# Substitutions in a minibinder against Era

An aspartate on a strand of the G domain of the *Helicobacter pylori* GTPase Era gave this site a negative charge beside exposed backbone and hydrophobic side chains. A 74-residue minibinder was modelled against that surface. All structures and outcomes here were predicted by computation, and none was tested experimentally.

Target: KAGFVALIGKPNAGKSTLLNTLLNAHLALVSHKANATRKLMKCIVPFKDKEGYESQIIFLDTPGLHHQEKLLNQCMLSQALKAMGDAELCVFLASVHDDLKGYEEFLNLCQKPHILALSKIDTATHKQVLQKLQEYQKYSSQFLDLVPLSAKKSQNLNTLLECISKYLSP

Starting binder: MSIEEVKELEREVLSFFLSDREKARKLVEEFRDDENKPGRLFYRRMQVLYLLDDDDDDDEEIKEIFEKFIESIQ

Folding the sequences together gives this model.
């Protein structure tokens, strides 16, 4: 099975680090279309889950959204909304150091199911990570799963891919 | 797992996490793919204790954080 996933988050949430880590581990391939004004990138991750089912997870990169989550210009907002509409699943990437305002704004915009990924846990204390998890727990009816991860340390990346593959259509 | 079962299990893991980390880790790993969201989120929280190398936190402070969190979930 193959599925499109919109990767959403502020620029400092670690979106580029996550995609680069997947590429460097040879878990992903890059496909992009270059044109005179805009570059659209797709990161394709072939994945075999623990039960042996194979899938292709296709991340839709939305550069405009991850630059200014609160203050998107009209062109970039339109591209982010289109990527969300083209995807069957969203992953909202939130740094452990960010407040919840970006996620709450995302909830107002997104009409697709989503997974919440809490990034950069390697830069935080146990207390900071656990307190942030508690803050997001009140939205547990809104997200399909919550995955704390570190792209830099390659922690829980397979867990995220397992979650994604579970919720993609057959 | 029910929410009440998750609360009890979280307390149990914390009771021996400091004294027998291997046993705690094995118990937590049983819930990695729990079909119910409360069980999966229990796994996510407890796994944090094994992913981070930061030892700046006091063991008593960690227990207090988990106890407050347990009381806050429905």
């Amino acid at each position: 099975k193959a599925g499109f996933v919109a990767l959403i988050g502020k620029p400092n949430a670690g979106k580029s680090t996550l995609l680069n880590t997947l590429l460097n581990a040879h878990l992903a391939l890059v496909s992009h279309k270059a044109n005179a004004t805009r570059k659209l990138m797709k990161c394709i991750v072939p994945f075999k889950d623990k039960e042996g089912y194979e899938s292709q997870i296709i991340f839709l990169d939305t550069p405009g959204l991850h630059h200014q989550e609160k203050l998107l210009n009209q062109c970039m907002l339109s591209q982010a909304l289109k990527a969300m509409g083209d995807a069957e699943l969203c992953v909202f990437l939130a740094s452990v150091h960010d407040d919840l305002k970006g996620y709450e704004e995302f909830l107002n915009l997104c009409q697709k199911p989503h997974i919440l990924a809490l990034s950069k846990i390697d830069t935080a204390t146990h207390k900071q990570v656990l307190q942030k998890l508690q803050e997001y727990q009140k939205y547990s009816s809104q997200f399909l799963d919550l995955v704390p991860l570190s792209a830099k340390k390659s922690q829980n990346l397979n867990t995220l891919l397992e979650c994604i593959s579970k919720y993609l259509s057959p | 797992m029910s929410i009440e079962e998750v609360k009890e299990l979280e307390r149990e893991v914390l009771s021996f996490f400091l004294s027998d980390r291997e046993k705690a880790r094995k118990l937590v790993e049983e819930f990695r793919d729990d079909e119910n969201k409360p069980g999966r989120l229990f796994y996510r929280r407890m796994q944090v204790l094994y992913l981070l190398d930061d030892d700046d936190d006091d063991d008593e402070e960690i227990k207090e954080i988990f106890e407050k969190f347990i009381e806050s979930i429905q």

Below, K50 and residues numbered above 120 belong to the target, and all others to the binder. Initially, binder helix 3 paired R40 and R44 with the aspartate, D145. The following loop lay against target H126, and helix 4 covered L130.

## Design 1: R44S and L51Q

Predicted binding for R44S with L51Q matched the starting design, which remained the working design. In helix 3, serine lost arginine's salt bridge to D145 but kept the hydrogen bond to L146's backbone. Q51 bonded to N156 while Q47 let go of it, so gains may have offset losses.

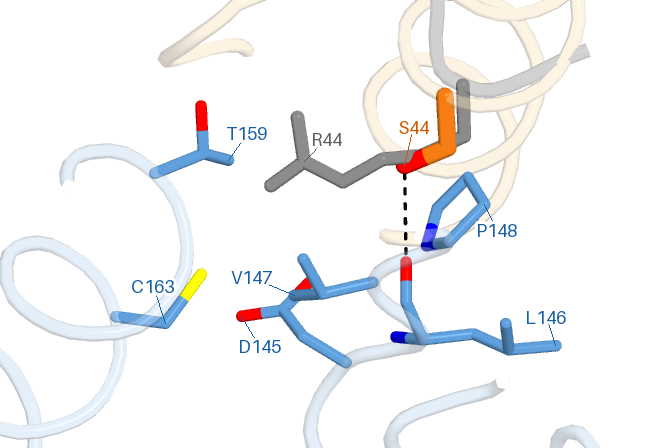
R44S near target D145, L146 and P148, with the old side chain gray, the new orange and the target's residues blue. The close-ups each come from a single predicted structure, whose polar contacts are dashed; some don't hold up in repeat predictions, and the text doesn't count them.

## Design 2: F69S

Adding F69S was predicted to tighten binding, and it entered the working design. Phenylalanine in helix 4 had rested against Q134 and Q137, whereas serine only grazed L130 and Q134. This reduced contact did not explain the gain.

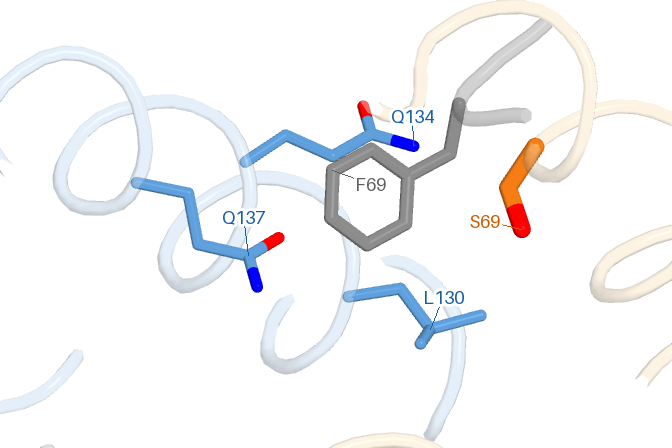
F69S near target L130, Q134 and Q137.

## Design 3: L52T and S69F

With L52T and S69F, the binder's modelled hold was essentially unchanged, and neither was kept. In the loop, threonine traded leucine's packing against H126 and V129 for hydrogen bonds to H126. The restored phenylalanine lay against L133, Q134 and Q137.

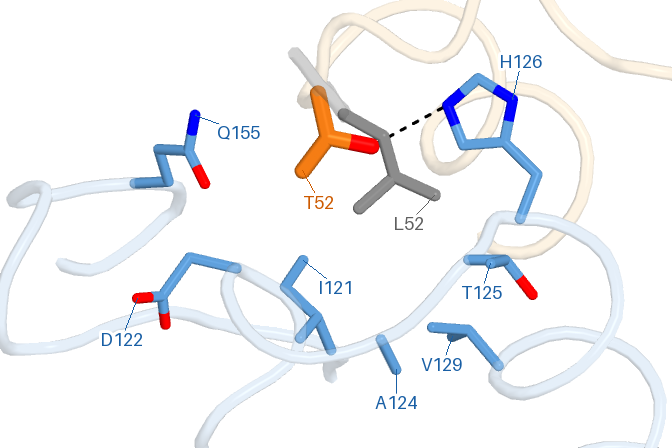
L52T near target I121, H126 and V129.

## Design 4: R40E and I62S

The R40E and I62S variant was predicted to bind far less strongly than the working design and was dropped. It could not be placed reliably. R40 had bonded to D145, Y167 and L144's backbone, while I62 in helix 4 had touched H126. Glutamate plausibly repelled D145, although I62S may have contributed.

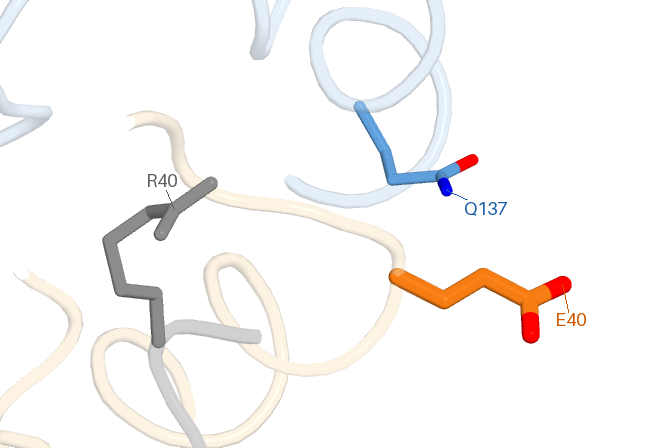
R40E near target Q137, with the old binder overlaid on the new pose.

## Design 5: R45A and L52T

Modelling placed R45A with L52T below the working design, so both were discarded. Position 45 in helix 3 made only glancing contact before and after. Threonine again exchanged some hydrophobic packing for bonds to H126, and Q47 lost its bond to N156.

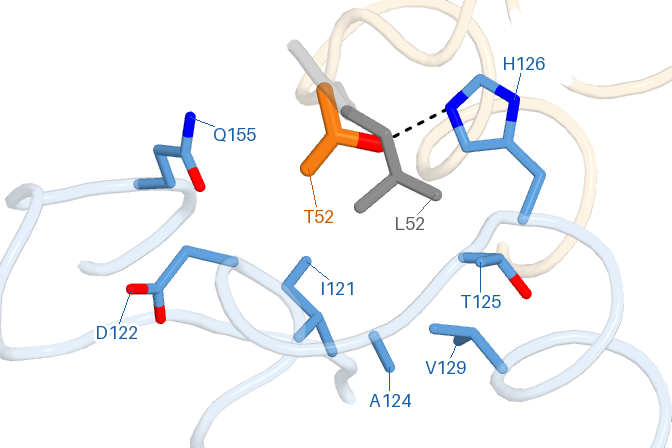
L52T beside target I121, H126 and V129.

## Design 6: K37L and R44F

Computed binding strength for K37L with R44F was far lower than for the working design, which stayed. No dependable pose emerged. In helix 3, K37 had bonded to the backbone of S140 and F143, and R44 to D145 and L146's backbone. Neither hydrophobic side chain could supply such bonds, a likely cause.

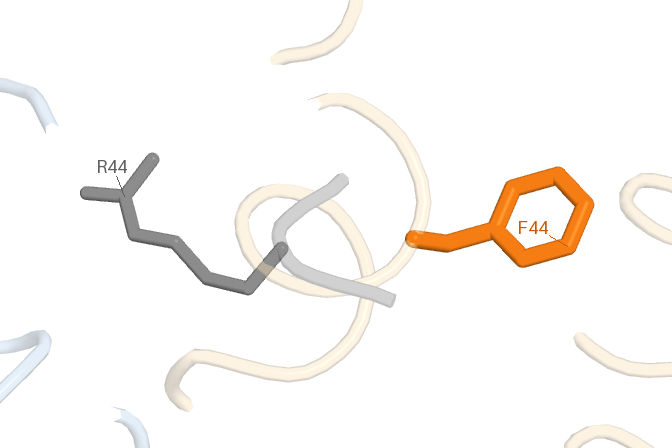
R44F with the old binder overlaid on the new pose and no target residue near enough to draw.

## Design 7: L52T

For L52T alone, the prediction was a loss relative to the working design, so leucine stayed. Threonine engaged H126 but gave up I121 and V129, suggesting that its shorter, polar side chain covered this patch less well. The contacts did not explain why it was tolerated alongside S69F.

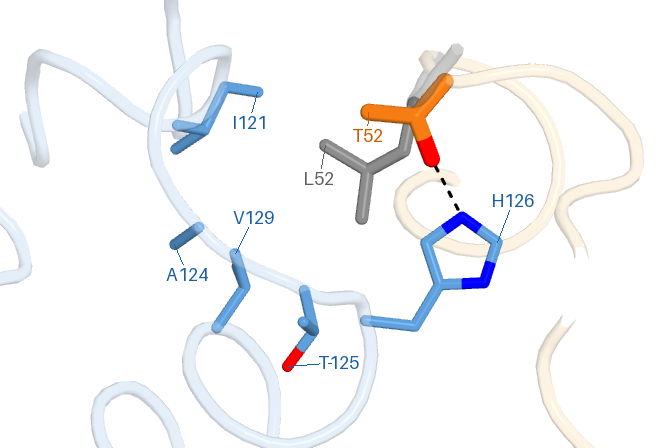
L52T with target I121, T125, H126 and V129.

## Design 8: I62N and F66M

Adding I62N and F66M was expected to make little difference to binding, and neither was retained. In helix 4, asparagine largely withdrew from H126, while methionine kept phenylalanine's contact with H126 but not L130. Some of this packing appeared dispensable.

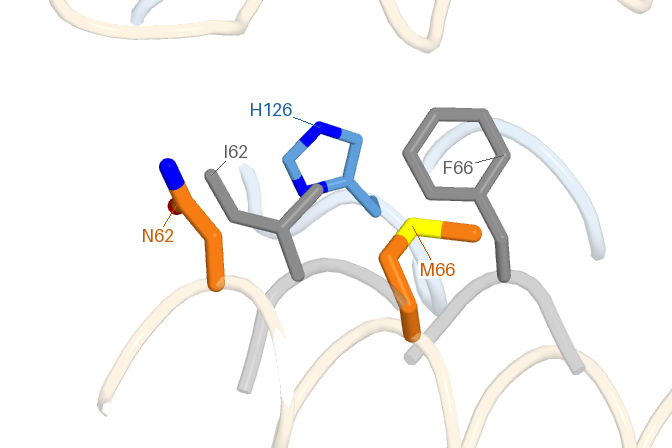
F66M and I62N near target H126, with the old binder overlaid on the new pose.

## Design 9: R32Q and L52Y

With R32Q and L52Y, the predicted hold was stronger, and both loop substitutions were carried forward. Glutamine removed a positive charge near target K50. Tyrosine lost V129 but still packed against I121 and H126, adding hydrogen bonds to the backbone of I121 and A124. Either reduced repulsion or the new bonds could have helped.

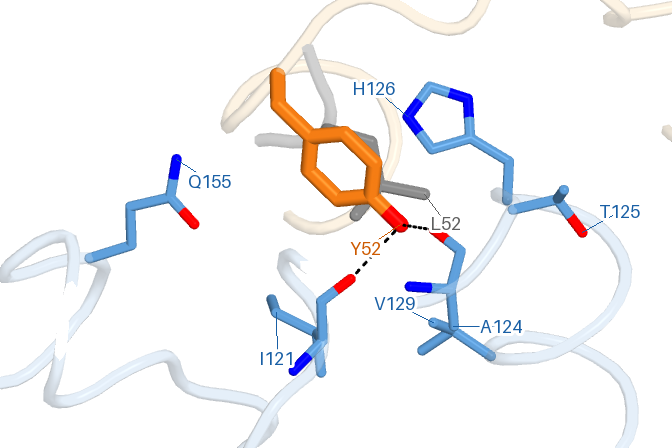
L52Y near target I121, A124 and H126.

## Design 10: I65L

The I65L variant was predicted to bind far less strongly than the working design and was set aside. Leucine in helix 4 kept isoleucine's contacts with K127 and L130 and added H126. Elsewhere, R45 lost Q137 and V48 lost H126. Altered branching may have shifted the fit, though the contacts hardly explained so large a loss.

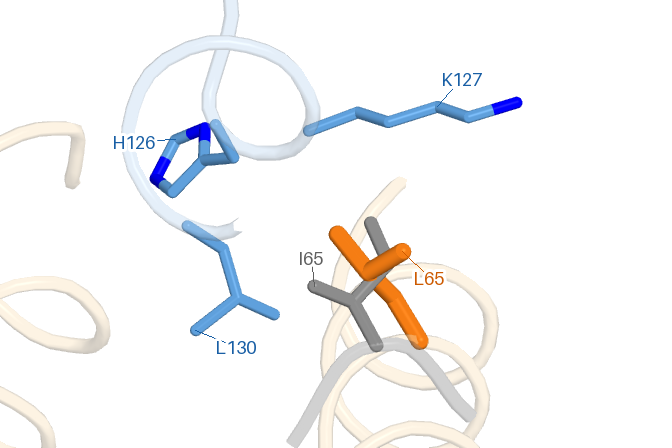
I65L near target H126, K127 and L130, with the old binder overlaid on the new pose.

## Design 11: G39L and Y52L

Modelling put G39L with Y52L slightly above the working design, and both were adopted. Leucine at 52 surrendered tyrosine's bonds to I121 and A124 but still rested on I121. Position 39 had no lasting target contact in either form. Replacing flexible glycine may have steadied helix 3, but that effect was not isolated.

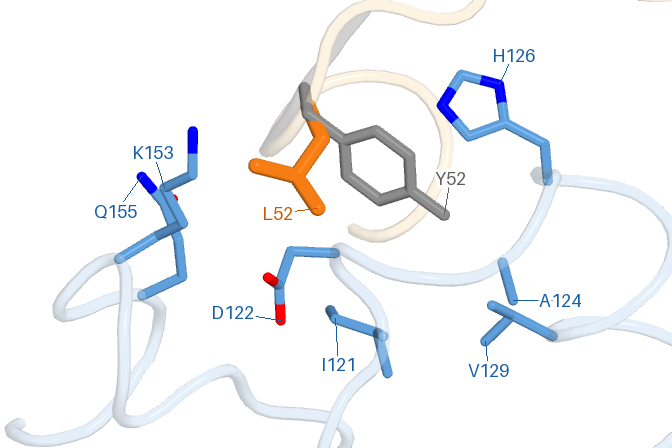
Y52L near target I121, A124 and H126.

## Design 12: R40G and D54T

Predicted binding strength for R40G with D54T fell far below the working design, and neither was kept. Loop position 54 touched H126 before and after. Glycine at 40, however, lost the bonds to D145 and L144, and K37 lost its bonds to the target backbone too. This pointed to R40G as the likelier cause.

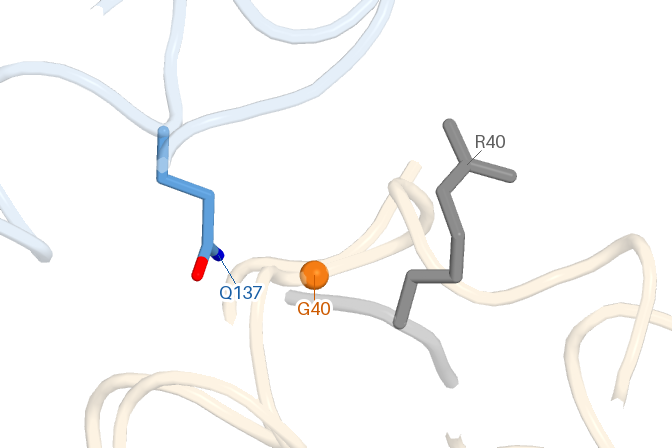
R40G near target Q137, with the old binder overlaid on the new pose.

## Design 13: V48W

For V48W, the computed result was a large loss of binding, so valine stayed. From helix 3 it had nestled among H126, V129, L130 and P148. Tryptophan reached I121 but left P148, and R44 lost its bond to L146. The bulky ring probably disturbed the helix's seating against the strand.

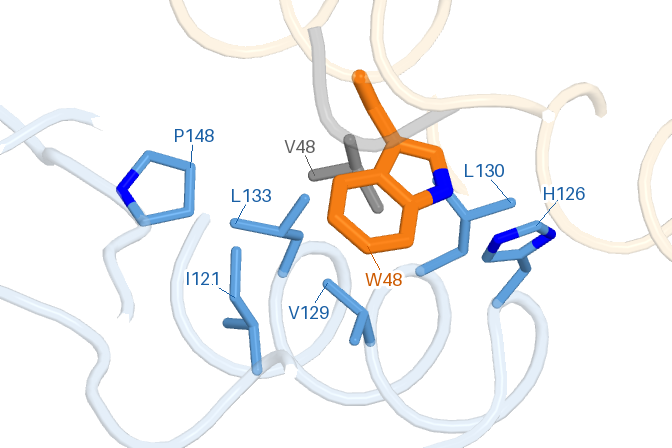
V48W among target I121, H126, V129, L130 and P148.

## Design 14: R45Q and L51S

Adding R45Q and L51S was predicted to weaken binding, and both were dropped. Glutamine preserved arginine's contact with L130 and bond to Q137 but lost L133, perhaps through shorter reach. Position 51 remained marginal, while nearby Q47 lost its bond to N156.

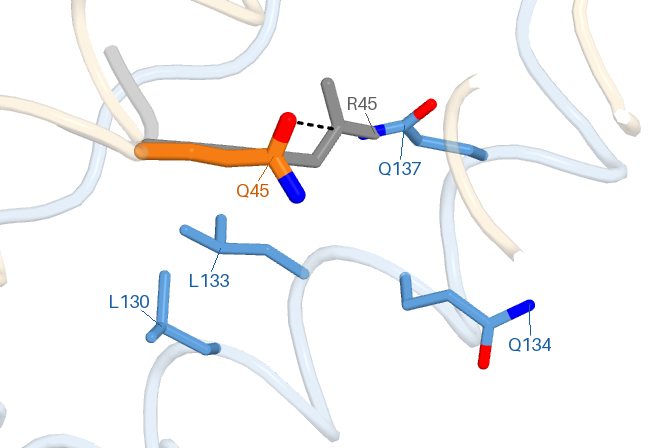
R45Q near target L130, L133 and Q137.

## Design 15: S69F

With S69F, the modelled hold was slightly stronger, and phenylalanine rejoined the working design. Packing against Q137 replaced serine's hydrogen bonds to Q134 and Q137, and R45 gained a bond to L133's backbone. Since the reverse substitution had helped earlier, the preference here apparently depended on the rest of the binder.

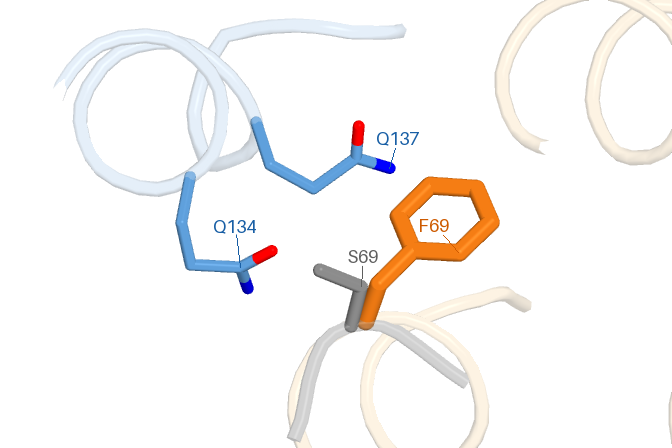
S69F near target Q134 and Q137.

## Design 16: F69N

The F69N variant was predicted to bind slightly less strongly than the working design and was not kept. Asparagine leaned on Q134 instead of Q137, while binder S72 picked up a bond to Q137, possibly cushioning the change.

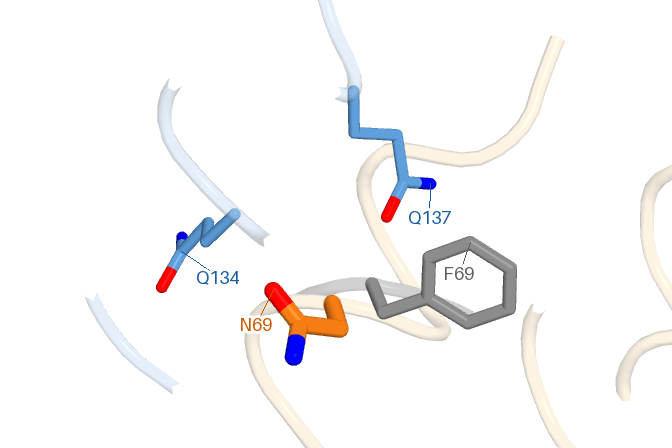
F69N near target Q134 and Q137.

## Design 17: Q47A

Modelling ranked Q47A far below the working design, so glutamine stayed. The variant had no reliable placement on the target. Alanine could not replace the amide's hydrogen bond to N156, which may have helped position helix 3. Design 1 had tolerated losing that bond, but there Q51 had taken over N156.

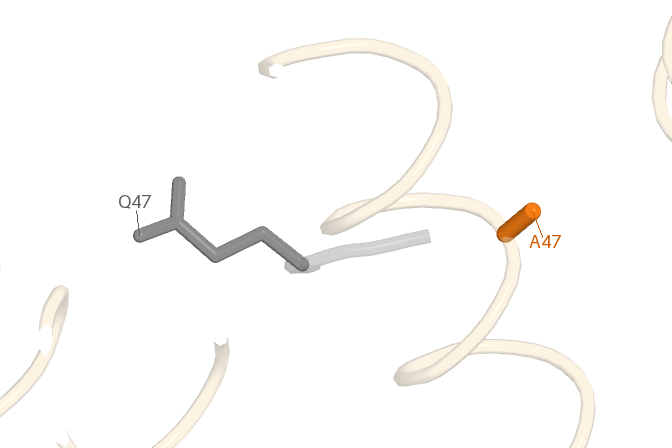
Q47A with the old binder overlaid on the new pose and no target residue near enough to draw.

## Design 18: R45I and I65L

Computed binding strength for R45I with I65L was far lower than for the working design, and both were rejected. Isoleucine at 45 kept packing against L133 but lost L130 and arginine's hydrogen bonds. Leucine at 65 kept L130 and added K127. I65L alone had already been very costly, leaving the share of R45I uncertain.

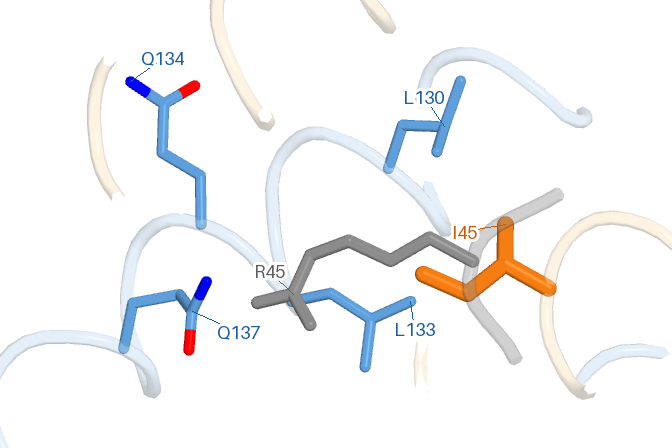
R45I near target L130, L133 and Q137.

## The resulting binder

The best overall was design 15: MSIEEVKELEREVLSFFLSDREKARKLVEEFQDDENKPLRLFYRRMQVLYLLDDDDDDDEEIKEIFEKFIESIQ

It was predicted to bind far better than the start, yet differed only by R32Q and G39L. Neither new residue made steady target contact, so relief of repulsion and a steadier helix remained inferences.

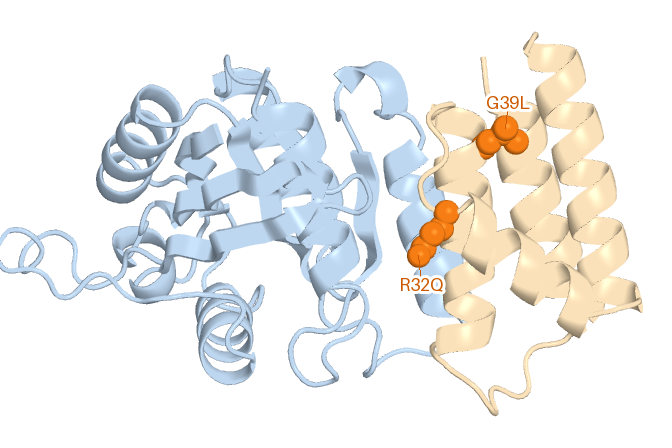
The final complex, with the target pale blue, the binder pale orange and the side chains changed by R32Q and G39L as orange spheres.

## What this target wanted

The predictions favored a helix presenting long, positive side chains to the target strand and adjoining loop: K37 for the backbone of S140 and F143, and R40 and R44 for D145 and neighboring backbone. Serine was tolerated at 44 alongside L51Q. They also favored an amide at 47 for N156, compact valine at 48 against V129 and P148, arginine at 45 spanning L133 and Q137, leucine or tyrosine at 52 against I121, and isoleucine at 65 on L130. Positions 62, 66 and 69 were more permissive.

The predictions argued against acid or glycine at 40, hydrophobic replacements at 37 and 44 together, and possibly positive charge near target K50, although each came from paired substitutions. The clearest single changes to avoid were alanine at 47, tryptophan at 48, leucine at 65 and, less severely, threonine at 52.